Student: What are the target and the starting binder here?

Tutor: The target is the alpha fucosidase A-like C-terminal domain-containing protein from Streptomyces, and the binder is a nanobody. Both are numbered sequentially along the chains shown.

Target sequence: MPWRRCSSQSHDGVIHLLPALPDAWKAKGSFTGLRARGGYEVGCTWRNGKVTSYTVTADRARNRSKVTVRVNGTDRKVTPAKP

Starting nanobody: EVQLLESGGGLVQAGDSLRLSCAASGRTSSIYADGWFRQAPGKEREFVAAITVDDGVPYYADSVKGRFTISRDNAKNTVYLQMNSLKPEDTAIYYCAAATRIIDGPPDETGYYTYWGQGTQVTVSS

A model of the two together, with the target as the first chain:
């Protein structure tokens, strides 16, 4: 399914949530368990084309460094949750 | 799992102050925000205040701004609601809640919150 390209991307240390959400899914939706570059797992919930909540979990418990997440057009630094 | 236990409710007169506490136990490192909601008889549960754990950014419903203050003791995993200048309209069961997801925007909806306390009654007589 091509929804993985629509739901999240990561490059240059930035995790992009919902960079290309199809119009058919904009009303509301969620995903969990998407892998992001750098050893992260992301989940996301959205409504009306905008993210309302999300999770970022590190694959390794020792990875406590903040990671940048681009969400709703804004970059935020977050501490990933432990696996 | 996270367990939440509220305390500090009671019967007071208009103009009085109360301080509510909510102690969290269990997997408390998963908490991203703490919130207070309230429910008066015959009404839906409504947002009162919230605070983010990492940055300590507070949010308030318009009806309580300037009168209520939310704060958190990260070492004790306890969130407080200082309620000053209480009015009869503040009468409700007050619920503590914890969100384990990062919320984009004000953390002011019940659906953002995973864990809930049992509630504590606040009654403000005129």
């Amino acid at each position: 399914m091509p929804w993985r390209r629509c739901s999240s991307q990561s490059h240059d240390g930035v995790i992009h949530l919902l960079p290309a959400l199809p119009d058919a899914w904009k009303a509301k939706g969620s995903f969990t368990g998407l892998r992001a570059r750098g050893g992260y797992e992301v989940g996301c919930t959205w409504r009306n084309g905008k993210v309302t909540s999300y999770t970022v979990t590190a694959d390794r418990a020792r990875n406590r460094s903040k990671v940048t997440v681009r969400v709703n057009g804004t970059d935020r630094k977050v501490t990933p949750a432990k696996p | 799992e996270v367990q939440l236990l509220e305390s500090g409710g009671g019967l007071v007169q208009a103009g009085d102050s109360l301080r509510l506490s909510c102690a969290a136990s269990g997997r408390t490192s998963s908490i991203y925000a703490d919130g207070w909601f309230r429910q008066a008889p015959g009404k839906e549960r409504e947002f009162v205040a919230a605070i983010t754990v990492d940055d300590g950014v507070p949010y308030y419903a318009d009806s309580v701004k300037g009168r209520f203050t939310i704060s958190r003791d990260n070492a004790k995993n306890t969130v407080y609601l200082q309620m000053n200048s209480l009015k009869p309209e503040d009468t409700a069961i007050y619920y503590c809640a914890a969100a384990t997801r990062i919320i984009d925007g004000p953390p002011d909806e019940t659906g953002y919150y995973t864990y809930w306390g049992q509630g504590t009654q606040v009654t403000v007589s005129s």

Student: How does the starting design sit?

Tutor: Mostly through its long third loop, CDR3, which runs beside the target strand holding T52, S53 and Y54. Binder I102 and D104 pair backbone to backbone with target Y54 and T52. I102 also rests on target Y54 and V78, while R101 hydrogen-bonds to T45 and S53. Two salt bridges add charge pairing: binder D104 with target R76, and binder E109 with target R47. Poses and outcomes alike are computed, not measured: each effect comes from comparing the interface scores that a structure prediction model gives.

Student: Take the starting design as the template. What does the mutant with I102R and E109Q do, both in CDR3?

Tutor: Predicted affinity falls sharply, so the template stays. I102 had lain against target Y54 and V78, and E109 had paired with target R47. The model finds no arrangement it trusts for the mutant. Probably a charged arginine suits the greasy patch poorly, and glutamine gives up E109's charge.

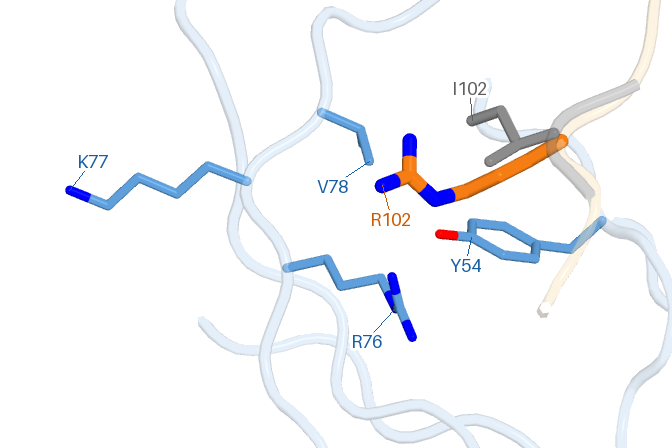
I102R laid onto the template's pose, with the old side chain in gray, the new one in orange and target residues Y54, R76, K77 and V78 in blue. These views use one predicted model apiece and draw its polar contacts as dashes; the description keeps to bonds found in a majority of the models.

Student: And I102W with E109Y?

Tutor: This mutant comes out far behind in the prediction, and the template is unchanged. Again no reliable pose emerges, so the new contacts can't be read. Tryptophan is greasy but much larger than isoleucine, and tyrosine can't replace E109's charge opposite target R47; either swap may contribute.

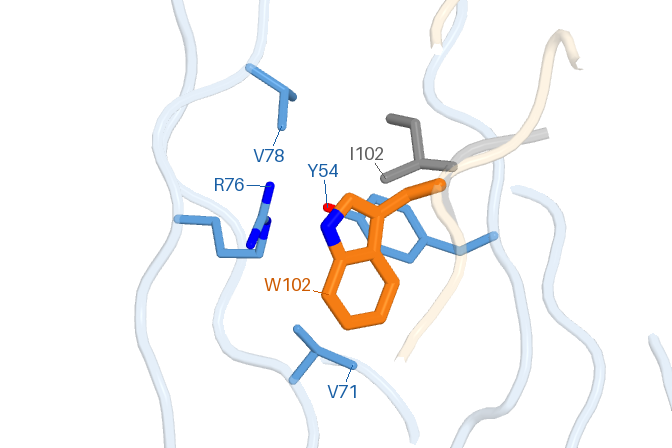
I102W beside target residues Y54, V71, R76 and V78.

Student: What about I102M together with its CDR3 neighbor, I103F?

Tutor: Predicted binding is weaker, though not drastically, and the template holds. M102 keeps the backbone pairing with target Y54 and touches V56 as well as Y54 and V78. F103, where isoleucine made only slight contact with T52 and S53, gains a hydrogen bond from its backbone to target R76. Binder R101 loses its bond to the backbone of S53, but these contacts don't clearly explain the drop.

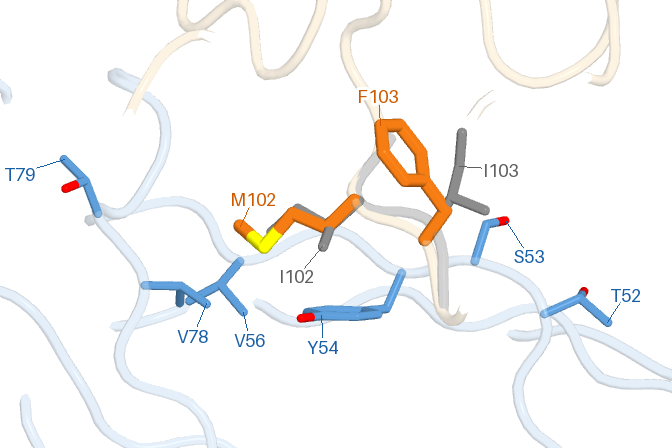
I102M and I103F near target residues T52, S53, Y54, V56, V78 and T79.

Student: Next, R101V and Y112F, again both in CDR3?

Tutor: The mutant is much less likely to bind, by the model, so neither swap is kept. R101 had bonded to target T45 and S53 and lain over S53, Y54 and T55; Y112 had only grazed R47 and T52. The mutant's pose is unreliable. A likely factor is that valine's side chain can't make arginine's hydrogen bonds.

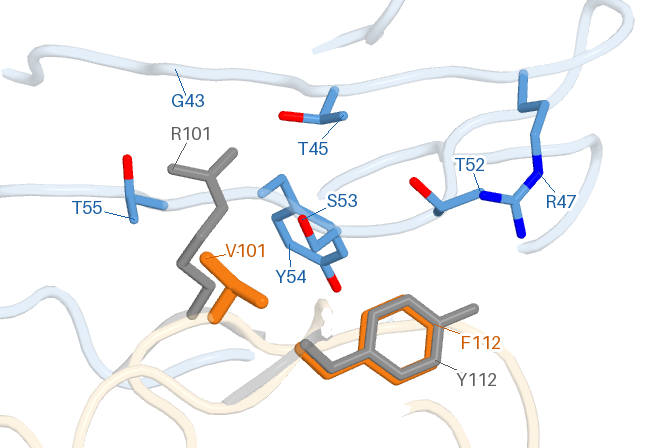
R101V and Y112F laid onto the template's pose, with target residues G43, T45, R47, T52, S53, Y54 and T55.

Student: Three CDR3 swaps now: D104L, P106Y and Y112L?

Tutor: Predicted binding is stronger, and all three swaps carry forward into a new template. D104 gives up its salt bridge with target R76 and its bond to N72, but L104 keeps the backbone pairing with T52 and nestles against V51, T52, Y54, V71 and R76. Y106 now covers R47 and T52, which P106 didn't reach, while L112 merely brushes S53. Greasy contact may repay the lost charge pairing, though the three swaps aren't separated.

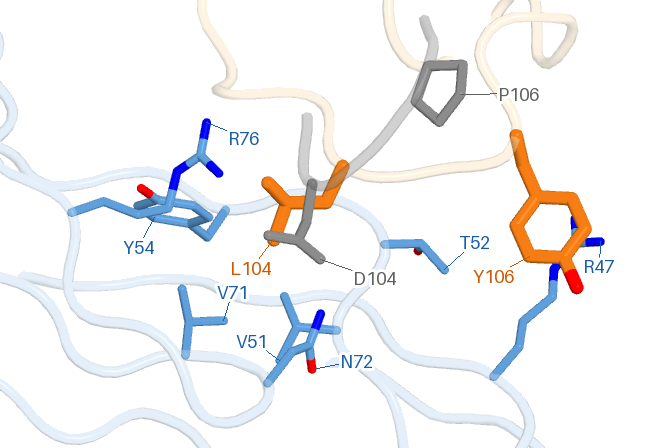
D104L and P106Y with target residues R47, V51, T52, Y54, V71, N72 and R76.

Student: On that template, what happens with T100V and Y106P?

Tutor: The pair is computed to be unfavorable, so the template keeps T100 and Y106. Residue 100, also in CDR3, lightly touches target T55 either way. P106 loses tyrosine's contact with R47 and T52, which is the visible difference and perhaps the reason.

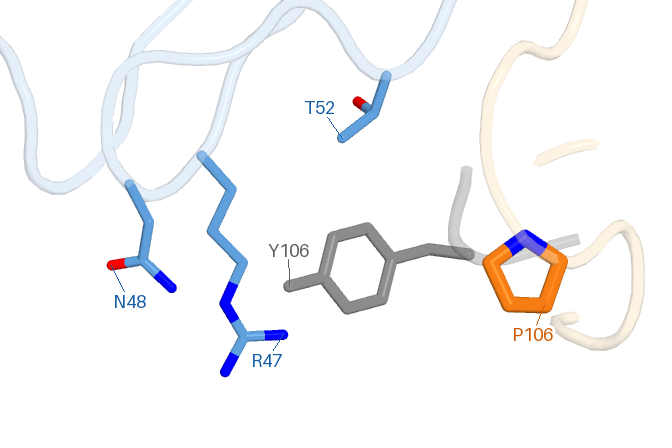
Y106P near target residues R47, N48 and T52.

Student: Then Y32F in the first loop, CDR1, with L104R and G105A in CDR3?

Tutor: Predicted affinity falls steeply, and the template stands. Y32 had hydrogen-bonded to the backbone of target T79 and A81, L104 had filled the greasy patch, and G105 had paired with T52 through its backbone. No trustworthy pose replaces that. One plausible problem is R104, which brings positive charge near target R76.

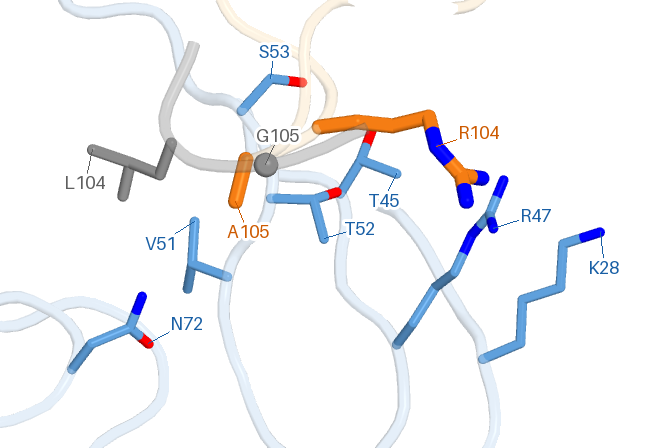
L104R and G105A laid onto the template's pose, with target residues K28, T45, R47, V51, T52, S53 and N72.

Student: How does the CDR3 trio R101T, I102P and L104F fare?

Tutor: Far behind the template in the prediction, so none of it is kept. All three residues had held the strand around T52 to Y54, and the model can't place the mutant reliably. Proline has no backbone NH to offer a hydrogen bond, which may hurt where I102 had paired with target Y54, but the other swaps could matter too.

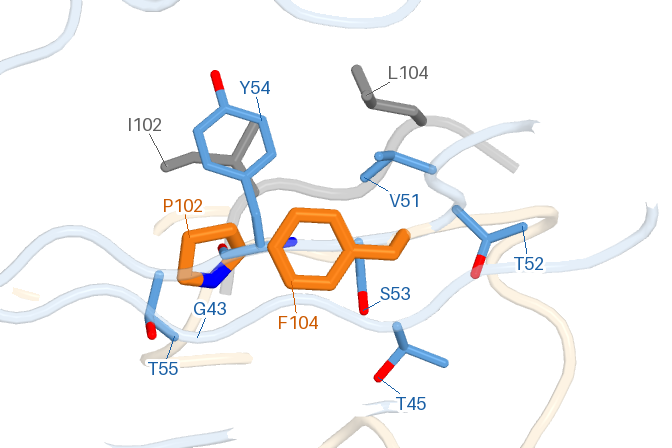
I102P and L104F laid onto the template's pose, with target residues G43, T45, V51, T52, S53, Y54 and T55.

Student: And R101T with I102W, leaving L104 alone?

Tutor: Still much weaker predicted binding, with no change to the template. The arginine's bonds to target T45 and S53 and the isoleucine's contact with Y54 and V78 have no dependable replacement. Threonine is shorter and uncharged, so it probably can't cover what arginine did.

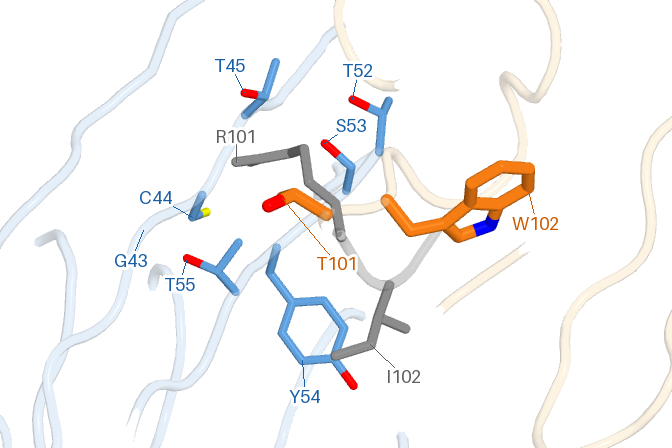
R101T and I102W laid onto the template's pose, with target residues G43, C44, T45, T52, S53, Y54 and T55.

Student: What about R27W in CDR1, plus T100L and L104I in CDR3?

Tutor: The model makes this mutant far less likely to bind, and the template remains. R27 had bonded to the backbone of target K82, T100 had skimmed T55, and L104 had sat in the greasy patch. With no confident placement, blame can't be assigned. Isoleucine is as greasy as leucine, so the loss of R27's hydrogen-bonding side chain is one candidate.

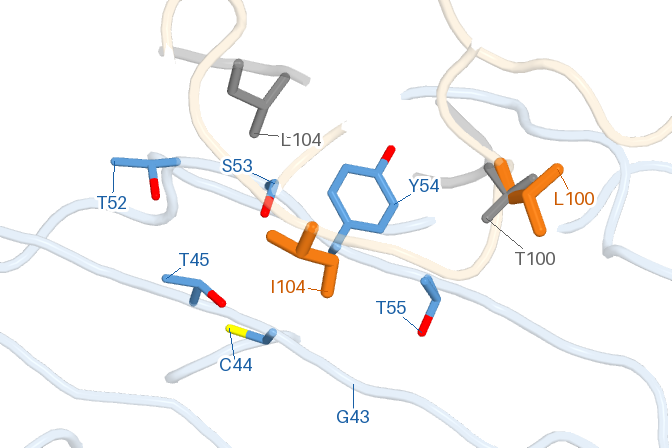
T100L and L104I laid onto the template's pose, with target residues G43, C44, T45, T52, S53, Y54 and T55.

Student: Does Y106W with L112F look any different?

Tutor: No, predicted affinity drops heavily, and both swaps are left out. Y106 had lain over target R47 and T52, and L112 had scarcely met S53. Both new side chains are bulkier, which may crowd the loop, but the pose is too uncertain to show it.

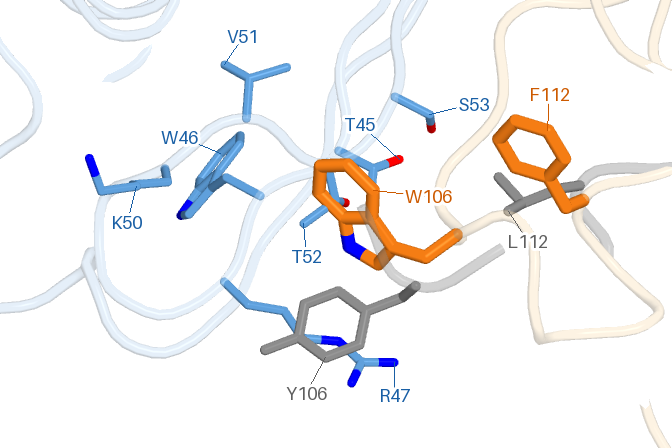
Y106W and L112F laid onto the template's pose, with target residues T45, W46, R47, K50, V51, T52 and S53.

Student: Next come R27K in CDR1 and R101D and E109K in CDR3?

Tutor: That combination is computed to be strongly unfavorable, so the template is untouched. E109 had formed the salt bridge with target R47, and no trusted pose survives its replacement alongside the others. Lysine would set positive charge against positive charge there, a likely part of the trouble.

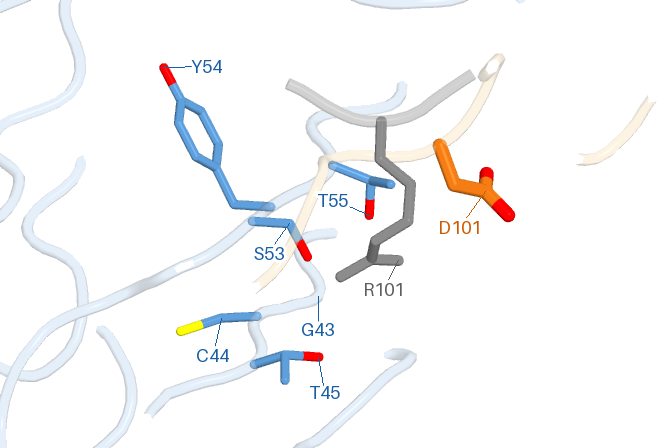
R101D laid onto the template's pose, with target residues G43, C44, T45, S53, Y54 and T55.

Student: And the CDR3 pair I102V and G105D?

Tutor: This mutant comes out ahead in the prediction, and both swaps join the template. V102 keeps the backbone pairing and the contact with target Y54 but no longer reaches V78, which binder Y32 now covers. D105 keeps its backbone pairing with T52 and adds side-chain contact there. That added contact may help, but the swaps came together, so neither earns sole credit.

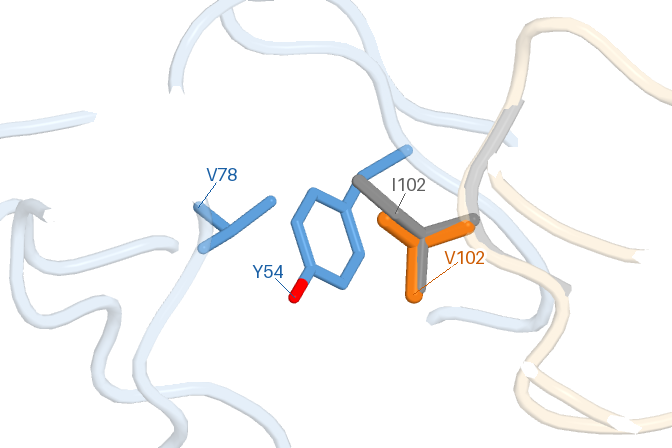
I102V beside target residues Y54 and V78.

Student: With those in place, what do P58L in the second loop, CDR2, and V102T and Y106T in CDR3 do?

Tutor: Predicted binding is much weaker, so the template stays. Residue 58 has no steady target contact before or after, and T102 keeps valine's contacts with Y54. T106, however, loses tyrosine's hold on R47 and T52. D105's backbone pairing and E109's salt bridge vanish too. The smaller side chain at 106 may loosen that end of the loop.

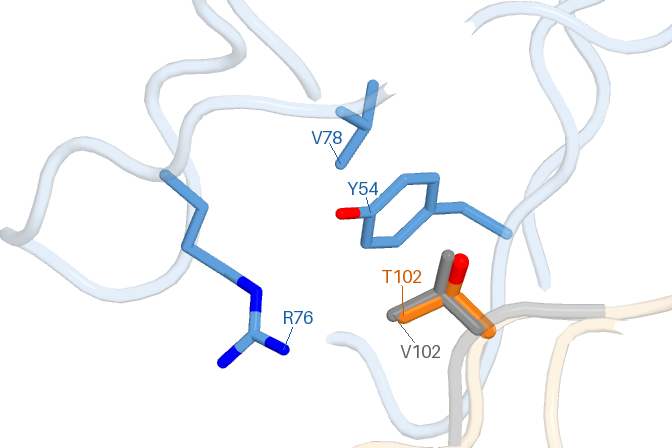
V102T near target residues Y54, R76 and V78.

Student: R101S and E109W?

Tutor: Far less likely to bind, by the model, and neither is adopted. S101 only skims target S53, Y54 and T55, without arginine's hydrogen bond, and W109 finds no steady partner where E109 had paired with R47. Losing a long polar side chain and a negative charge together plausibly accounts for it.

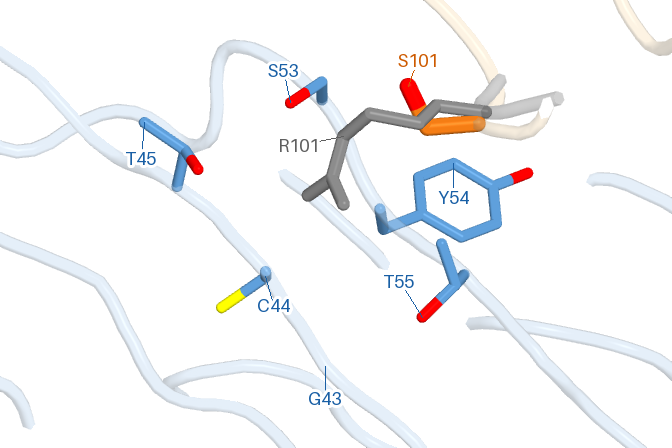
R101S with target residues G43, C44, T45, S53, Y54 and T55.

Student: How about R101N, V102F and Y106Q?

Tutor: The prediction puts it well behind the template, which is kept. N101 still bonds to target S53 but covers only T55, and F102 gains V78 while keeping Y54. Q106 just grazes R47 and T52. Elsewhere, Y32 leaves V78 and CDR2's D55 loses its salt bridge with R76. The larger phenylalanine may displace these neighbors.

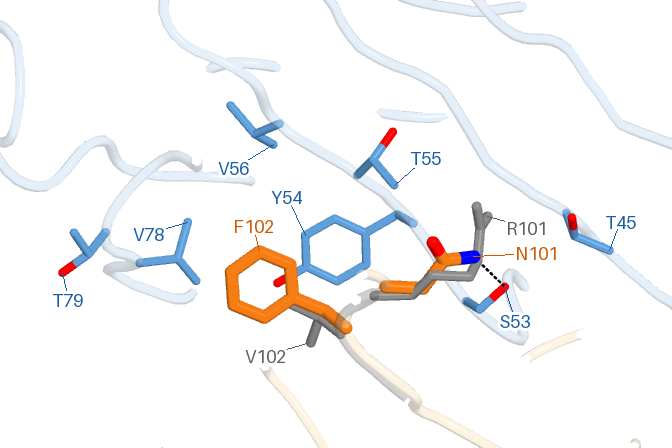
R101N and V102F with target residues T45, S53, Y54, T55, V56, V78 and T79.

Student: Then Y32L, Y106L and E109Q?

Tutor: Predicted affinity falls, though less severely, and the template holds. L106 still covers target R47 and T52, so the visible losses lie elsewhere: L32 drops tyrosine's contacts with V78 and A81 and its bonds to the backbone of T79 and A81, and Q109 only brushes R47. Leucine can't hydrogen-bond through its side chain, and glutamine carries no charge.

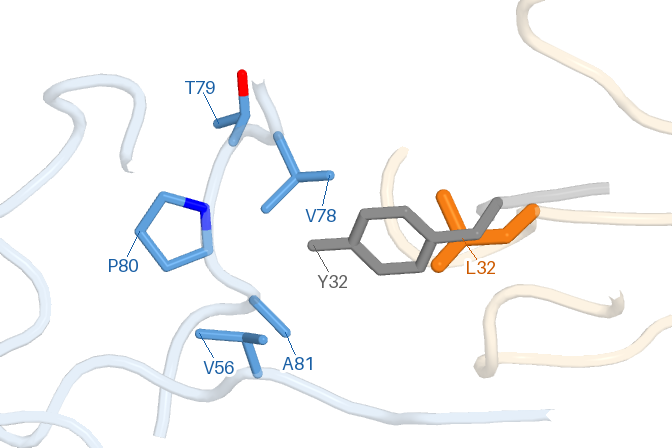
Y32L near target residues V56, V78, T79, P80 and A81.

Student: What of D54I in CDR2, with V102I and Y106G in CDR3?

Tutor: It is computed to be unfavorable, so all three are dropped. I54 touches target V78 as faintly as D54 touched K77 and V78. I102 regains V78 and keeps Y54, yet G106 loses the contact with R47 and T52. Glycine's lack of a side chain is the likeliest visible cause.

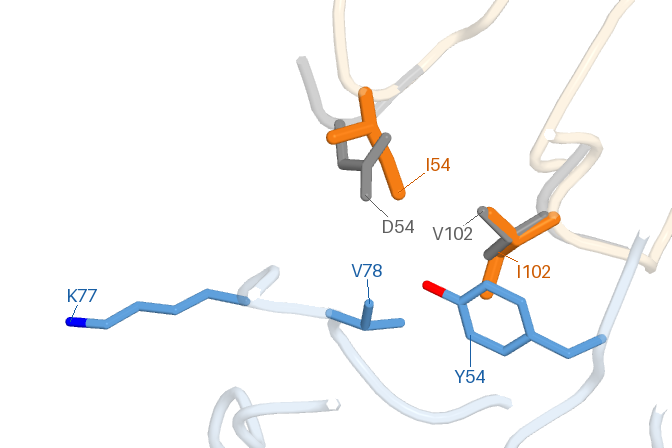
D54I and V102I with target residues Y54, K77 and V78.

Student: Last, T100S, V102D and E109L?

Tutor: Predicted binding is far weaker, and the template is final. V102 had rested on target Y54, and E109 had paired with R47; the mutant has no pose worth trusting. A negative charge at 102 probably fits poorly against a greasy surface, while leucine at 109 removes a useful one.

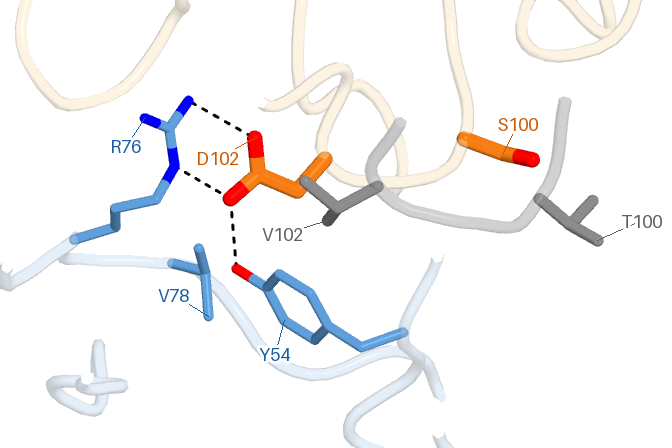
T100S and V102D with target residues Y54, R76 and V78.

Student: So which design ends up best?

Tutor: The template carrying I102V, D104L, G105D, P106Y and Y112L, which comes out far ahead of the starting design in the prediction.

Final nanobody: EVQLLESGGGLVQAGDSLRLSCAASGRTSSIYADGWFRQAPGKEREFVAAITVDDGVPYYADSVKGRFTISRDNAKNTVYLQMNSLKPEDTAIYYCAAATRVILDYPDETGLYTYWGQGTQVTVSS

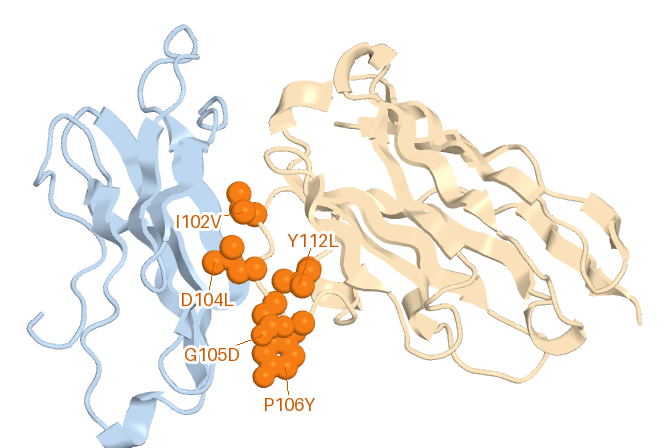
The whole final complex, with the target in pale blue, the binder in pale orange and the side chains that differ from the start as orange spheres.

Student: What does this target want from a binder?

Tutor: The predictions favor a CDR3 that pairs by backbone with target T52 and Y54 and offers a different side chain at each step. At 101, they favor a long, polar arginine reaching S53; every replacement came in a losing mutant. At 102, they favor a modest greasy residue such as valine or isoleucine against Y54, and give no support to charge, proline or large aromatics. At 104, leucine suits the patch formed by V51, Y54 and V71, while arginine, phenylalanine and isoleucine all appeared in mutants that fell behind.

Aspartate is accepted at 105, and tyrosine at 106 is favored for covering R47 and T52. At 109, glutamate answers R47's positive charge, and no substitute came out ahead. Outside CDR3, the predictions favor keeping Y32 for V78 and the backbone of T79 and A81, and D55 for R76, though D55 was never swapped itself.

Student: How firm are those lessons?

Tutor: Only moderately, because every mutant combined swaps, so no single position is proven decisive. Whether any of these designs really binds is unknown.